An arginine in a loop is the most distinctive residue of this site on a DNA-binding phage protein: in the starting model, heavy-chain and light-chain side chains of an antibody Fv converge on it. The binding effects and structures described here all come from computation, and none has been measured.

Target sequence: MDEALKQMLEQFEAGLRLKAVSVVRQISDETIVYPAELNKKQISKMFGIDPTTFDARFNSHKDFPRIETGGREKYPRDAALKWYNENYMRTGV

Starting Fv: VH: QVQLVQSGAEVKKPGSSVKVSCKASGYTFTSYYINWVRQAPGQGLEWMGEINIQLGIAYYNEKFKAKATITADKSTSTAYMELSSLRSEDTAVYYCARQLPEDDITIGYWGQGTTVTVSS VL: DIQMTQSPSSLSASVGDRVTITCRASQDVRKDLNWYQQKPGKAPKLLIYYASSLKSGVPSRFSGSGSGTDFTFTISSLQPEDIATYFCQQDYGLTWTFGGGTKVEIK

Backbone model:
Amino acid sequence: MDEALKQMLEQFEAGLRLKAVSVVRQISDETIVYPAELNKKQISKMFGIDPTTFDARFNSHKDFPRIETGGREKYPRDAALKWYNENYMRTGV
Amino acid sequence: QVQLVQSGAEVKKPGSSVKVSCKASGYTFTSYYINWVRQAPGQGLEWMGEINIQLGIAYYNEKFKAKATITADKSTSTAYMELSSLRSEDTAVYYCARQLPEDDITIGYWGQGTTVTVSS
Amino acid sequence: DIQMTQSPSSLSASVGDRVTITCRASQDVRKDLNWYQQKPGKAPKLLIYYASSLKSGVPSRFSGSGSGTDFTFTISSLQPEDIATYFCQQDYGLTWTFGGGTKVEIK
């Protein structure tokens, strides 16, 4: 009884560690590939689309996160991902 | 001062390959992409592709994807472009180029060019 | 690919003349358009980026304007050292493309 419970807890704990490592690896890979502030080519590649599609589906929204620089627009990576997660249904046509 | 110094002119036979080098100095090599642009005799400019030096990931103009391989060596601050299965229409001047610091898209610094001549 | 059509293909003008070159994109490229000068046997030299921004160290007689599909490059007063071929280039798309070039000569 006590041995079976210990084994179950150890297996559960190992499963949690594997999941945590997977989540950290995913976050790290996203951070490594794209800088904190993206240009339009970079953010388009991040979303797997071309710049024309990016402008039509994402950048067309007044509340889409962007940074005005006096020149080319920059886009905050993490805010853009958060906006997409919260607003993906608004990005159609 | 930013400098991009390319390898010397090459004369090659059809079917062979060539590897052009681009030695960078005067800046942190991993902080900027390197672009490759070609110019055939008497013709305009064609963008061939770019490489993210930090990650070692190249992005290609589809036209050149089967022809060119873009790489970099961080330890020597040198970018490379290898052209395979050379044909006479591959005769051109090949330039490496780097982005401006003010605008991380715009190509603003150019190597001197490498002439590759393919003839039998 | 986004095609860039440059006109004229060549022009001849006197020292002091105002020179105008146009570039038309096959689709809206916003302001993502650059202008380069190339002299024979030399690499291209950036003059104007983001449609109208003058690169540091470039003489103020060079200027650019436009957005969307229609762009203009101007030399306000042509100088002998401005004999060259000029190219527009879009960097809006994933694949970047150049115009065919405009040869500028002195009469």
């Amino acid at each position: 009884m006590d041995e079976a419970l210990k084994q179950m807890l150890e297996q559960f704990e190992a499963g949690l560690r594997l999941k945590a490592v997977s989540v950290v690896r995913q976050i790290s890979d996203e951070t490594i590939v794209y800088p904190a502030e993206l240009n339009k080519k970079q953010i388009s590649k991040m979303f797997g689309i071309d710049p024309t599609t990016f402008d039509a589906r994402f950048n067309s929204h007044k509340d889409f996160p962007r940074i005005e620089t006096g020149g080319r627009e920059k886009y905050p990576r993490d805010a853009a991902l958060k906006w997409y997660n919260e607003n993906y249904m608004r990005t159609g046509v | 001062q930013v400098q991009l110094v390319q390898s010397g002119a090459e004369v090659k036979k059809p079917g062979s390959s060539v590897k052009v080098s681009c030695k960078a100095s005067g800046y942190t090599f991993t902080s900027y992409y390197i672009n490759w642009v070609r110019q055939a005799p008497g013709q305009g400019l064609e963008w061939m592709g770019e490489i993210n030096i930090q990650l070692g990931i190249a992005y290609y103009n589809e036209k050149f994807k089967a022809k060119a391989t873009i790489t970099a060596d961080k330890s020597t601050s040198t970018a490379y472009m290898e052209l395979s299965s050379l044909r006479s229409e591959d005769t051109a001047v090949y330039y490496c180029a780097r982005q401006l610091p003010e605008d991380d898209i715009t190509i603003g610094y150019w190597g001197q060019g490498t002439t590759v001549t393919v003839s039998s | 690919d986004i095609q860039m059509t440059q006109s004229p293909s060549s022009l001849s003008a006197s020292v002091g003349d105002r020179v105008t070159i146009t570039c038309r994109a096959s689709q809206d490229v916003r302001k993502d358009l650059n202008w380069y000068q190339q002299k024979p046997g030399k690499a291209p030299k950036l003059l104007i980026y983001y449609a109208s921004s003058l690169k540091s160290g470039v003489p103020s007689r060079f200027s650019g304007s436009g957005s969307g599909t229609d762009f203009t490059f101007t030399i306000s007063s042509l100088q002998p050292e401005d004999i060259a071929t000029y190219f527009c280039q879009q960097d809006y798309g994933l694949t970047w493309t150049f115009g065919g070039g405009t040869k500028v000569e002195i009469k």

Residues are numbered sequentially along each chain, not by an antibody scheme. The arginine is target R72, which shares the site with loop residues such as N39 and K74 and helical residues such as K41, K45, P51, T52 and D55. Each mutant is built on, and compared with, the best design so far, called the parent.

## Heavy-chain Y33E

With heavy-chain Y33E, the mutant is predicted to outperform the parent as a binder. In CDR-H1, the tyrosine only grazes target Q42, and the glutamate only grazes target K45. Light-chain Y92 also loses its hydrogen bond to the backbone of target P51. These contacts do not explain the gain, although an acid may suit the lysine-rich surface nearby. Y33E is carried forward.

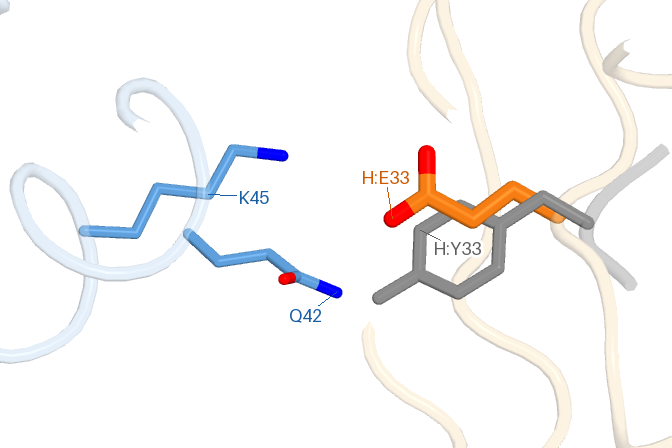
Heavy-chain Y33E with target Q42 and K45, showing the old side chain in gray, the new one in orange and target residues in blue. Throughout, dashed lines are the polar contacts of just the one model drawn; the discussion ignores those that don't recur across predictions.

## Heavy-chain E50Q

Carrying heavy-chain E50Q, the modelled complex appears less stable than the parent's. The CDR-H2 glutamate forms salt bridges with target K41 and K45, whereas glutamine offers only a hydrogen bond to K41. Some light-chain contacts with target K41, P51 and T52 also lapse. Because the side chains are so similar in size, the missing charge is the likely cause. E50 stays.

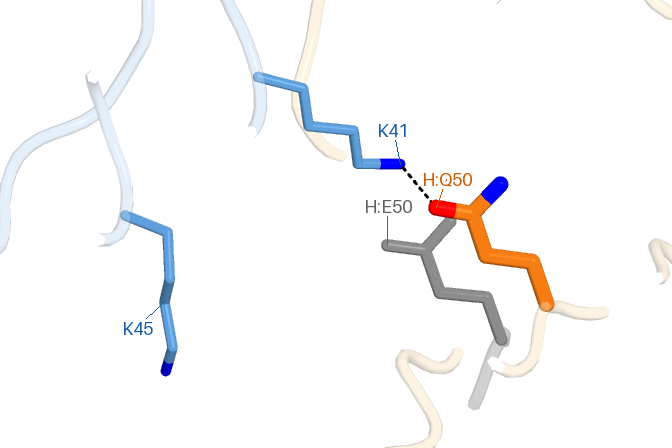
Heavy-chain E50Q with target K41 and K45.

## Heavy-chain I105E

If the binder undergoes heavy-chain I105E, its complex is expected to form less readily. The CDR-H3 isoleucine rests against target N39 and R72; glutamate keeps these contacts and adds a salt bridge to R72. That arginine already pairs with heavy-chain D103 and light-chain D32 and D91, so another acid may crowd like charges for little return. The mutation is dropped.

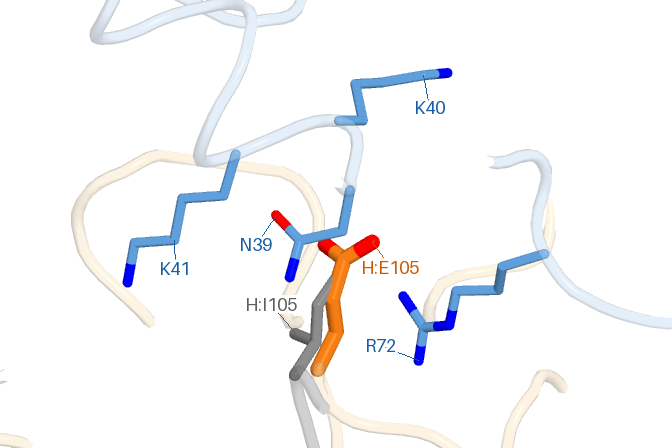
Heavy-chain I105E with target N39, K40, K41 and R72.

## Light-chain Y92N

Benchmarked against the parent, the light-chain Y92N mutant ranks far lower for predicted binding. The CDR-L3 tyrosine lies against target P51 and T52 and hydrogen-bonds to D55, while asparagine makes only a hydrogen bond to T52. Light-chain L94 loses its packing against target K41, and light-chain D32 gains a salt bridge to target K40. The ring's fit against the helix appears to be worth more than these new polar contacts. The parent is retained.

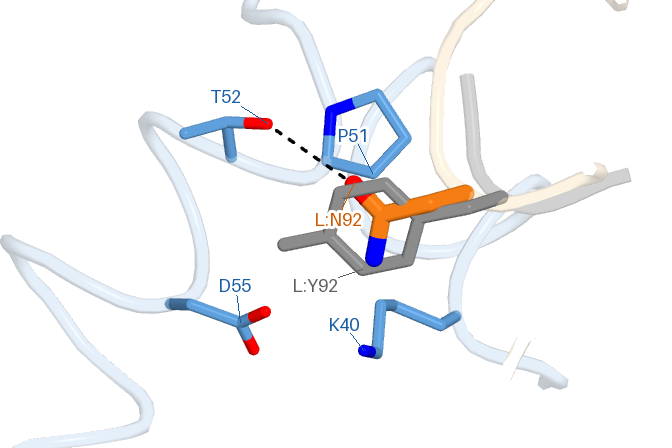
Light-chain Y92N with target K40, P51, T52 and D55.

## Light-chain D91I

For light-chain D91I, predicted binding is much lower. The CDR-L3 aspartate forms a salt bridge with target R72, which isoleucine merely brushes. Heavy-chain CDR-H3 is affected too: D103 loses packing against R72, D104 and I105 lose it against target N39, and I105 now meets target K41. D91 probably both balances the arginine's charge and helps hold it in place for the heavy chain, so it stays.

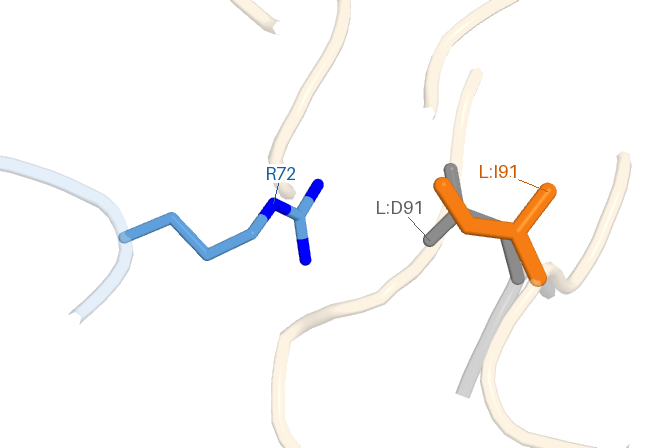
Light-chain D91I with target R72.

## Heavy-chain D104I and light-chain D32P

With heavy-chain D104I and light-chain D32P, the parent is predicted to be the better binder by far. In the parent, D104 lies against and hydrogen-bonds to target N39 and pairs with target K74, while D32 in CDR-L1 pairs with target R72. The mutant cannot be placed reliably on the target, so its contacts are unknown. Removing acids from a basic surface is a plausible cause, and proline may also distort its loop, but the effects cannot be separated. Neither mutation is kept.

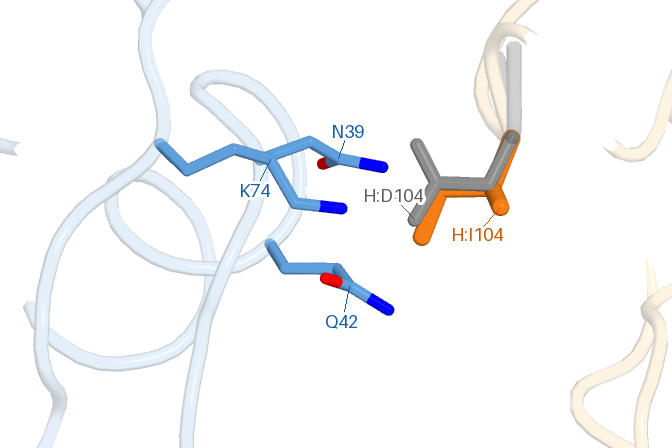
Heavy-chain D104I with target N39, Q42 and K74, with the mutant laid onto the parent's pose.

## Heavy-chain E50K and light-chain L94F

Carrying heavy-chain E50K and light-chain L94F, the complex is predicted to be far less stable. In the parent, E50 pairs with target K41 and K45, while L94 in CDR-L3 nestles among target K41, K45, D50 and P51 and hydrogen-bonds to K41 through its backbone. The mutant yields no trustworthy binding geometry. A lysine facing lysines should be repelled, consistent with E50Q, but the bulkier phenylalanine may contribute as well. Both are discarded.

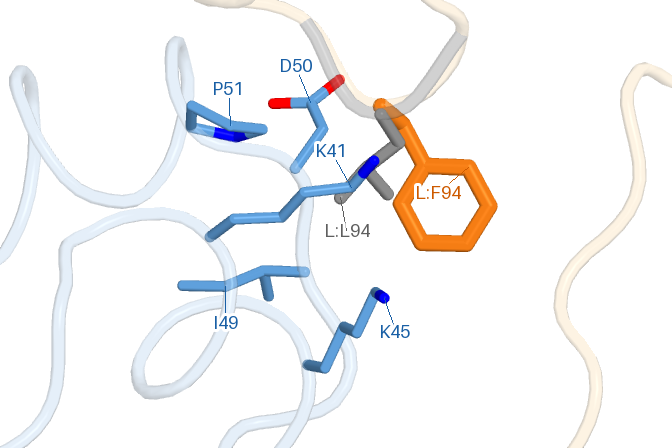
Light-chain L94F with target K41, K45, I49, D50 and P51, with the mutant laid onto the parent's pose.

## Heavy-chain I105Y

If the binder takes on heavy-chain I105Y, the complex is predicted to form less readily. Tyrosine keeps the isoleucine's contacts with target N39 and R72, extends to K40 and hydrogen-bonds to the backbone of K40 and E73. Meanwhile, light-chain Y50 loses its hydrogen bond to the backbone of target G71. Together with I105E, this suggests that a longer side chain fits poorly here even when it adds contacts. The parent is unchanged.

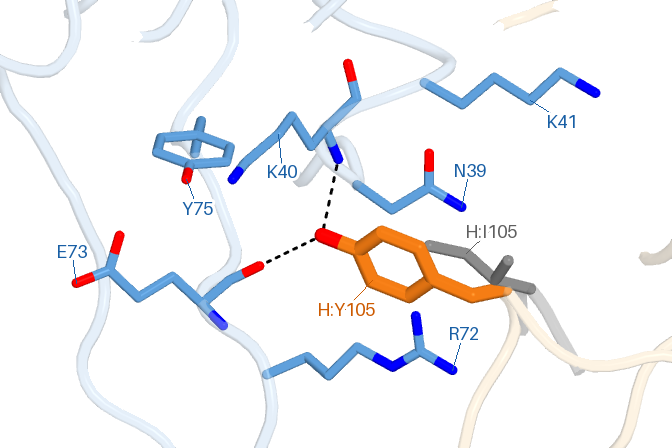
Heavy-chain I105Y with target N39, K40, K41, R72, E73 and Y75.

## Heavy-chain I105T and light-chain Y92F

Against the parent, the mutant with heavy-chain I105T and light-chain Y92F ranks higher for predicted binding. Threonine stays against target R72, but both it and heavy-chain D104 lose packing against target N39. Phenylalanine retains the ring contact with target P51 and T52 and gives up the hydrogen bond to D55, which thus seems dispensable. A small, polar side chain may suit position 105, but the contacts show no clear source of the gain, and neither mutation can be credited alone. Both are carried forward.

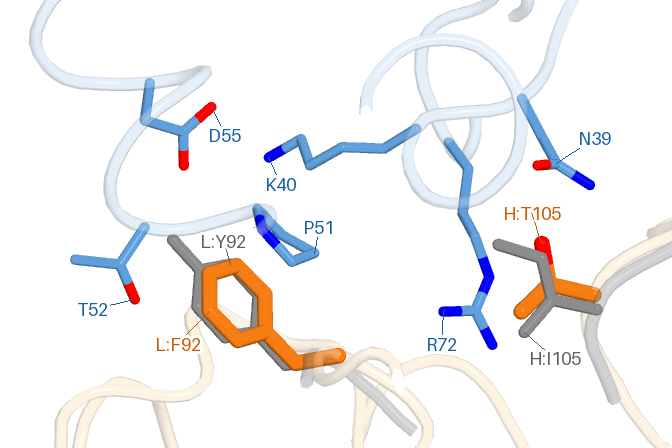
Light-chain Y92F and heavy-chain I105T with target N39, K40, P51, T52, D55 and R72.

## Light-chain R30Y

For light-chain R30Y, computed binding is far lower. The CDR-L1 arginine forms a salt bridge with target D55, though it sits near the like charge of target K40. Tyrosine removes that repulsion, lies against D55 and hydrogen-bonds to it. The salt bridge apparently outweighs these benefits, so R30 stays.

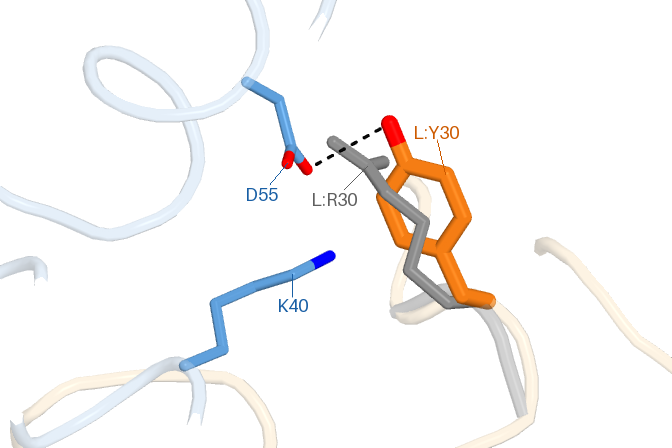
Light-chain R30Y with target K40 and D55, with the parent laid onto the mutant's pose.

## Heavy-chain T106E

With heavy-chain T106E, the parent is expected to remain much the better binder. The CDR-H3 threonine hydrogen-bonds to target R72, and the model gives no dependable placement for the glutamate mutant. The longer, charged side chain may disrupt the arrangement around an arginine already well supplied with acids. The mutation is set aside.

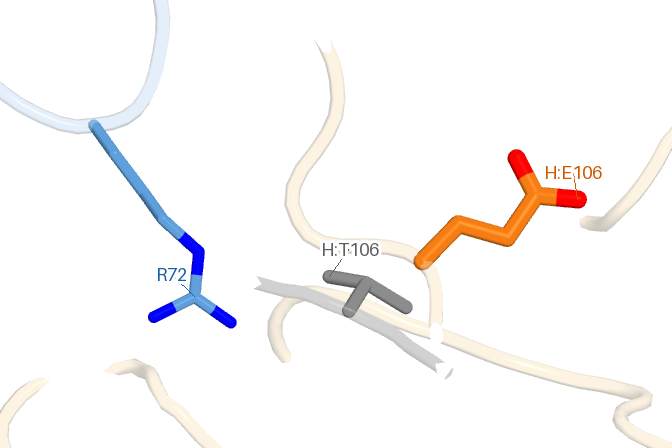
Heavy-chain T106E with target R72.

## Light-chain G93L

Carrying light-chain G93L, the modelled complex appears less stable. The CDR-L3 glycine makes only glancing contact with target K41 and P51, as does leucine with P51 and T52. Light-chain N34 gains a hydrogen bond to target R72, but light-chain L94 loses its backbone hydrogen bond to K41 and its packing against target D50. Glycine may permit the loop shape that seats its neighbor, and it is retained.

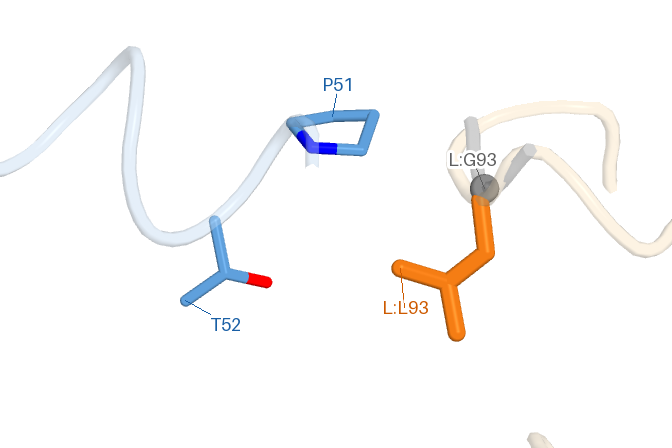
Light-chain G93L with target P51 and T52.

## Light-chain F92W

If the binder undergoes light-chain F92W, the complex is expected to form far less readily. Tryptophan extends the packing from target P51 and T52 to K40 and D55 and hydrogen-bonds to T52, while light-chain R30 is no longer close to K40. These seemingly favorable changes do not account for the loss. Considered with Y92N, the result suggests that the position suits a single six-membered ring. F92 stays.

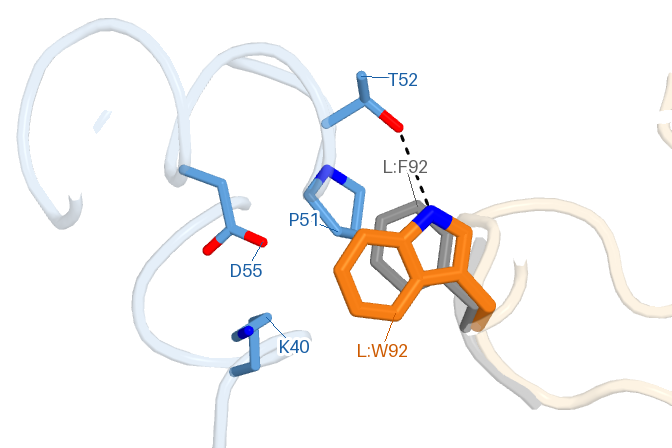
Light-chain F92W with target K40, P51, T52 and D55.

## Heavy-chain L55A

Benchmarked against the parent, heavy-chain L55A ranks higher for predicted binding. In the parent, this CDR-H2 leucine rests against target V33 alone, whereas alanine meets both I32 and V33. The shorter side chain may let the loop settle closer to this hydrophobic patch. L55A is carried forward.

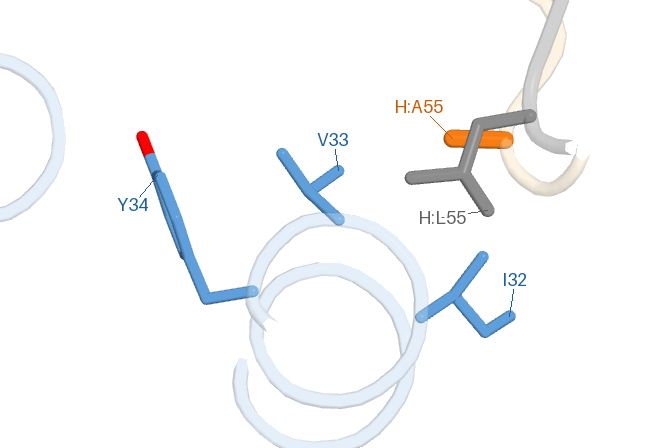
Heavy-chain L55A with target I32, V33 and Y34.

## Heavy-chain T106I and light-chain K55H

For heavy-chain T106I with light-chain K55H, predicted binding is lower. Isoleucine cannot make the threonine's hydrogen bond to target R72 and only skims that residue. Heavy-chain T105 switches its hydrogen bond from target N39 to R72, and light-chain Y50 loses packing against target G71. Position 55 in CDR-L2 has no lasting target contact as lysine or histidine. Loss of the T106 hydroxyl is therefore the likelier cause, consistent with T106E, though it is not isolated. Neither mutation is kept.

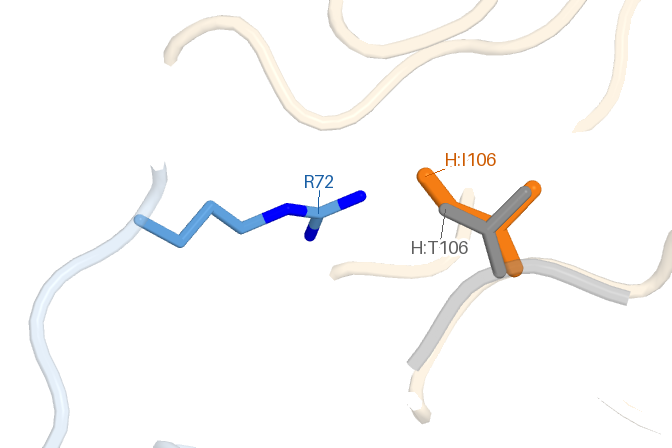
Heavy-chain T106I with target R72.

## Heavy-chain N52M and I57V

With heavy-chain N52M and I57V, the mutant is predicted to roughly match the parent as a binder. In CDR-H2, methionine trades the asparagine's hydrogen bond to the backbone of target V33 for packing against target Y34, and valine loses the isoleucine's faint contact with V33. Heavy-chain E33 gains a hydrogen bond to target Q42 and heavy-chain E50 gains packing against K41, while light-chain L94 loses it against K45. The gains and losses may cancel, and the parent is retained.

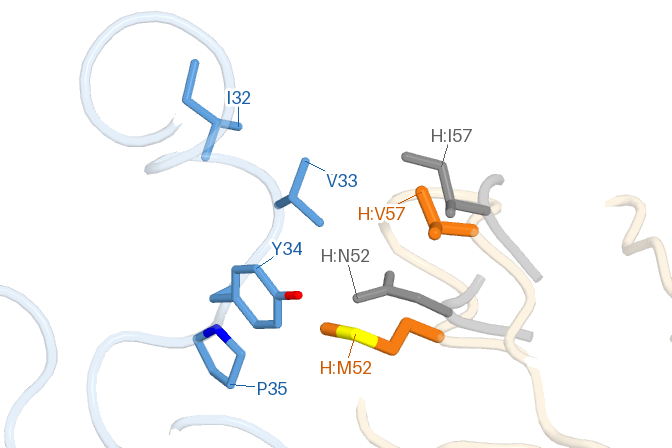
Heavy-chain N52M and I57V with target I32, V33, Y34 and P35.

## Heavy-chain N52I and Y59E

Carrying heavy-chain N52I and Y59E, the modelled complex appears less stable. Isoleucine replaces the hydrogen bond to the target V33 backbone with packing against Y34, P35 and Q42. Glutamate, also in CDR-H2, stays against target K45 and adds a salt bridge to it, but heavy-chain E50 loses its own. Heavy-chain E33, Q54 and I57 gain contacts, while heavy-chain D104 loses its hydrogen bond to target N39 and light-chain L94 its packing against K41. The new contacts may come at the expense of established ones, although neither mutation can be singled out. Both are dropped.

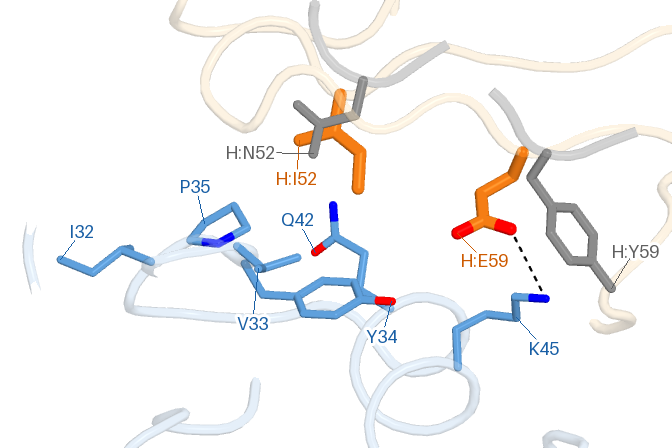
Heavy-chain N52I and Y59E with target I32, V33, Y34, P35, Q42 and K45.

## The resulting design

The best design overall carries heavy-chain Y33E, L55A and I105T and light-chain Y92F. It is predicted to bind far better than the starting Fv, and its interface is modelled with confidence.

Final Fv: VH: QVQLVQSGAEVKKPGSSVKVSCKASGYTFTSYEINWVRQAPGQGLEWMGEINIQAGIAYYNEKFKAKATITADKSTSTAYMELSSLRSEDTAVYYCARQLPEDDTTIGYWGQGTTVTVSS VL: DIQMTQSPSSLSASVGDRVTITCRASQDVRKDLNWYQQKPGKAPKLLIYYASSLKSGVPSRFSGSGSGTDFTFTISSLQPEDIATYFCQQDFGLTWTFGGGTKVEIK

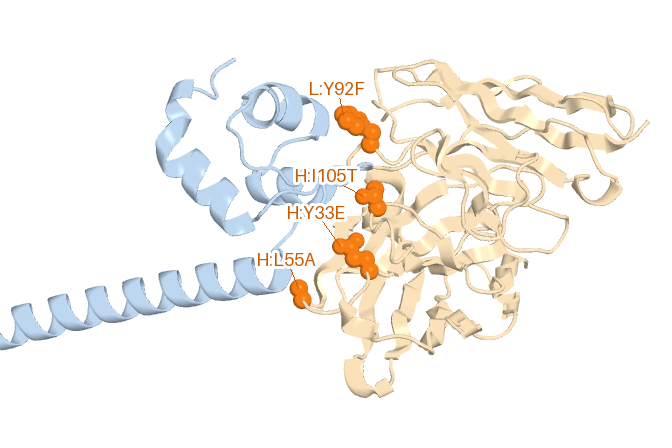
The whole final complex, with the target in pale blue, the binder in pale orange and the side chains that differ from the start as orange spheres.

## What the predictions favor

The predictions favor well-placed charges. Target R72 is held by the acids at light-chain D91 and D32 and heavy-chain D103, and by the hydroxyl of heavy-chain T106. Target K41 and K45 call for an acid at heavy-chain 50, and target D55 for a positive charge at light-chain 30. Heavy-chain D104 serves target N39 and K74, though it is tested only alongside another mutation. At the margin, heavy-chain 33 does better with glutamate than with tyrosine.

Elsewhere the predictions favor a close fit over bulk: a phenyl ring at light-chain 92 against target P51 and T52, glycine at light-chain 93 beside the well-seated L94, alanine at heavy-chain 55 against target I32 and V33, and a compact residue such as threonine at heavy-chain 105. They argue against removing established salt bridges, adding acids at heavy-chain 105 or 106, and enlarging side chains simply to gain contacts.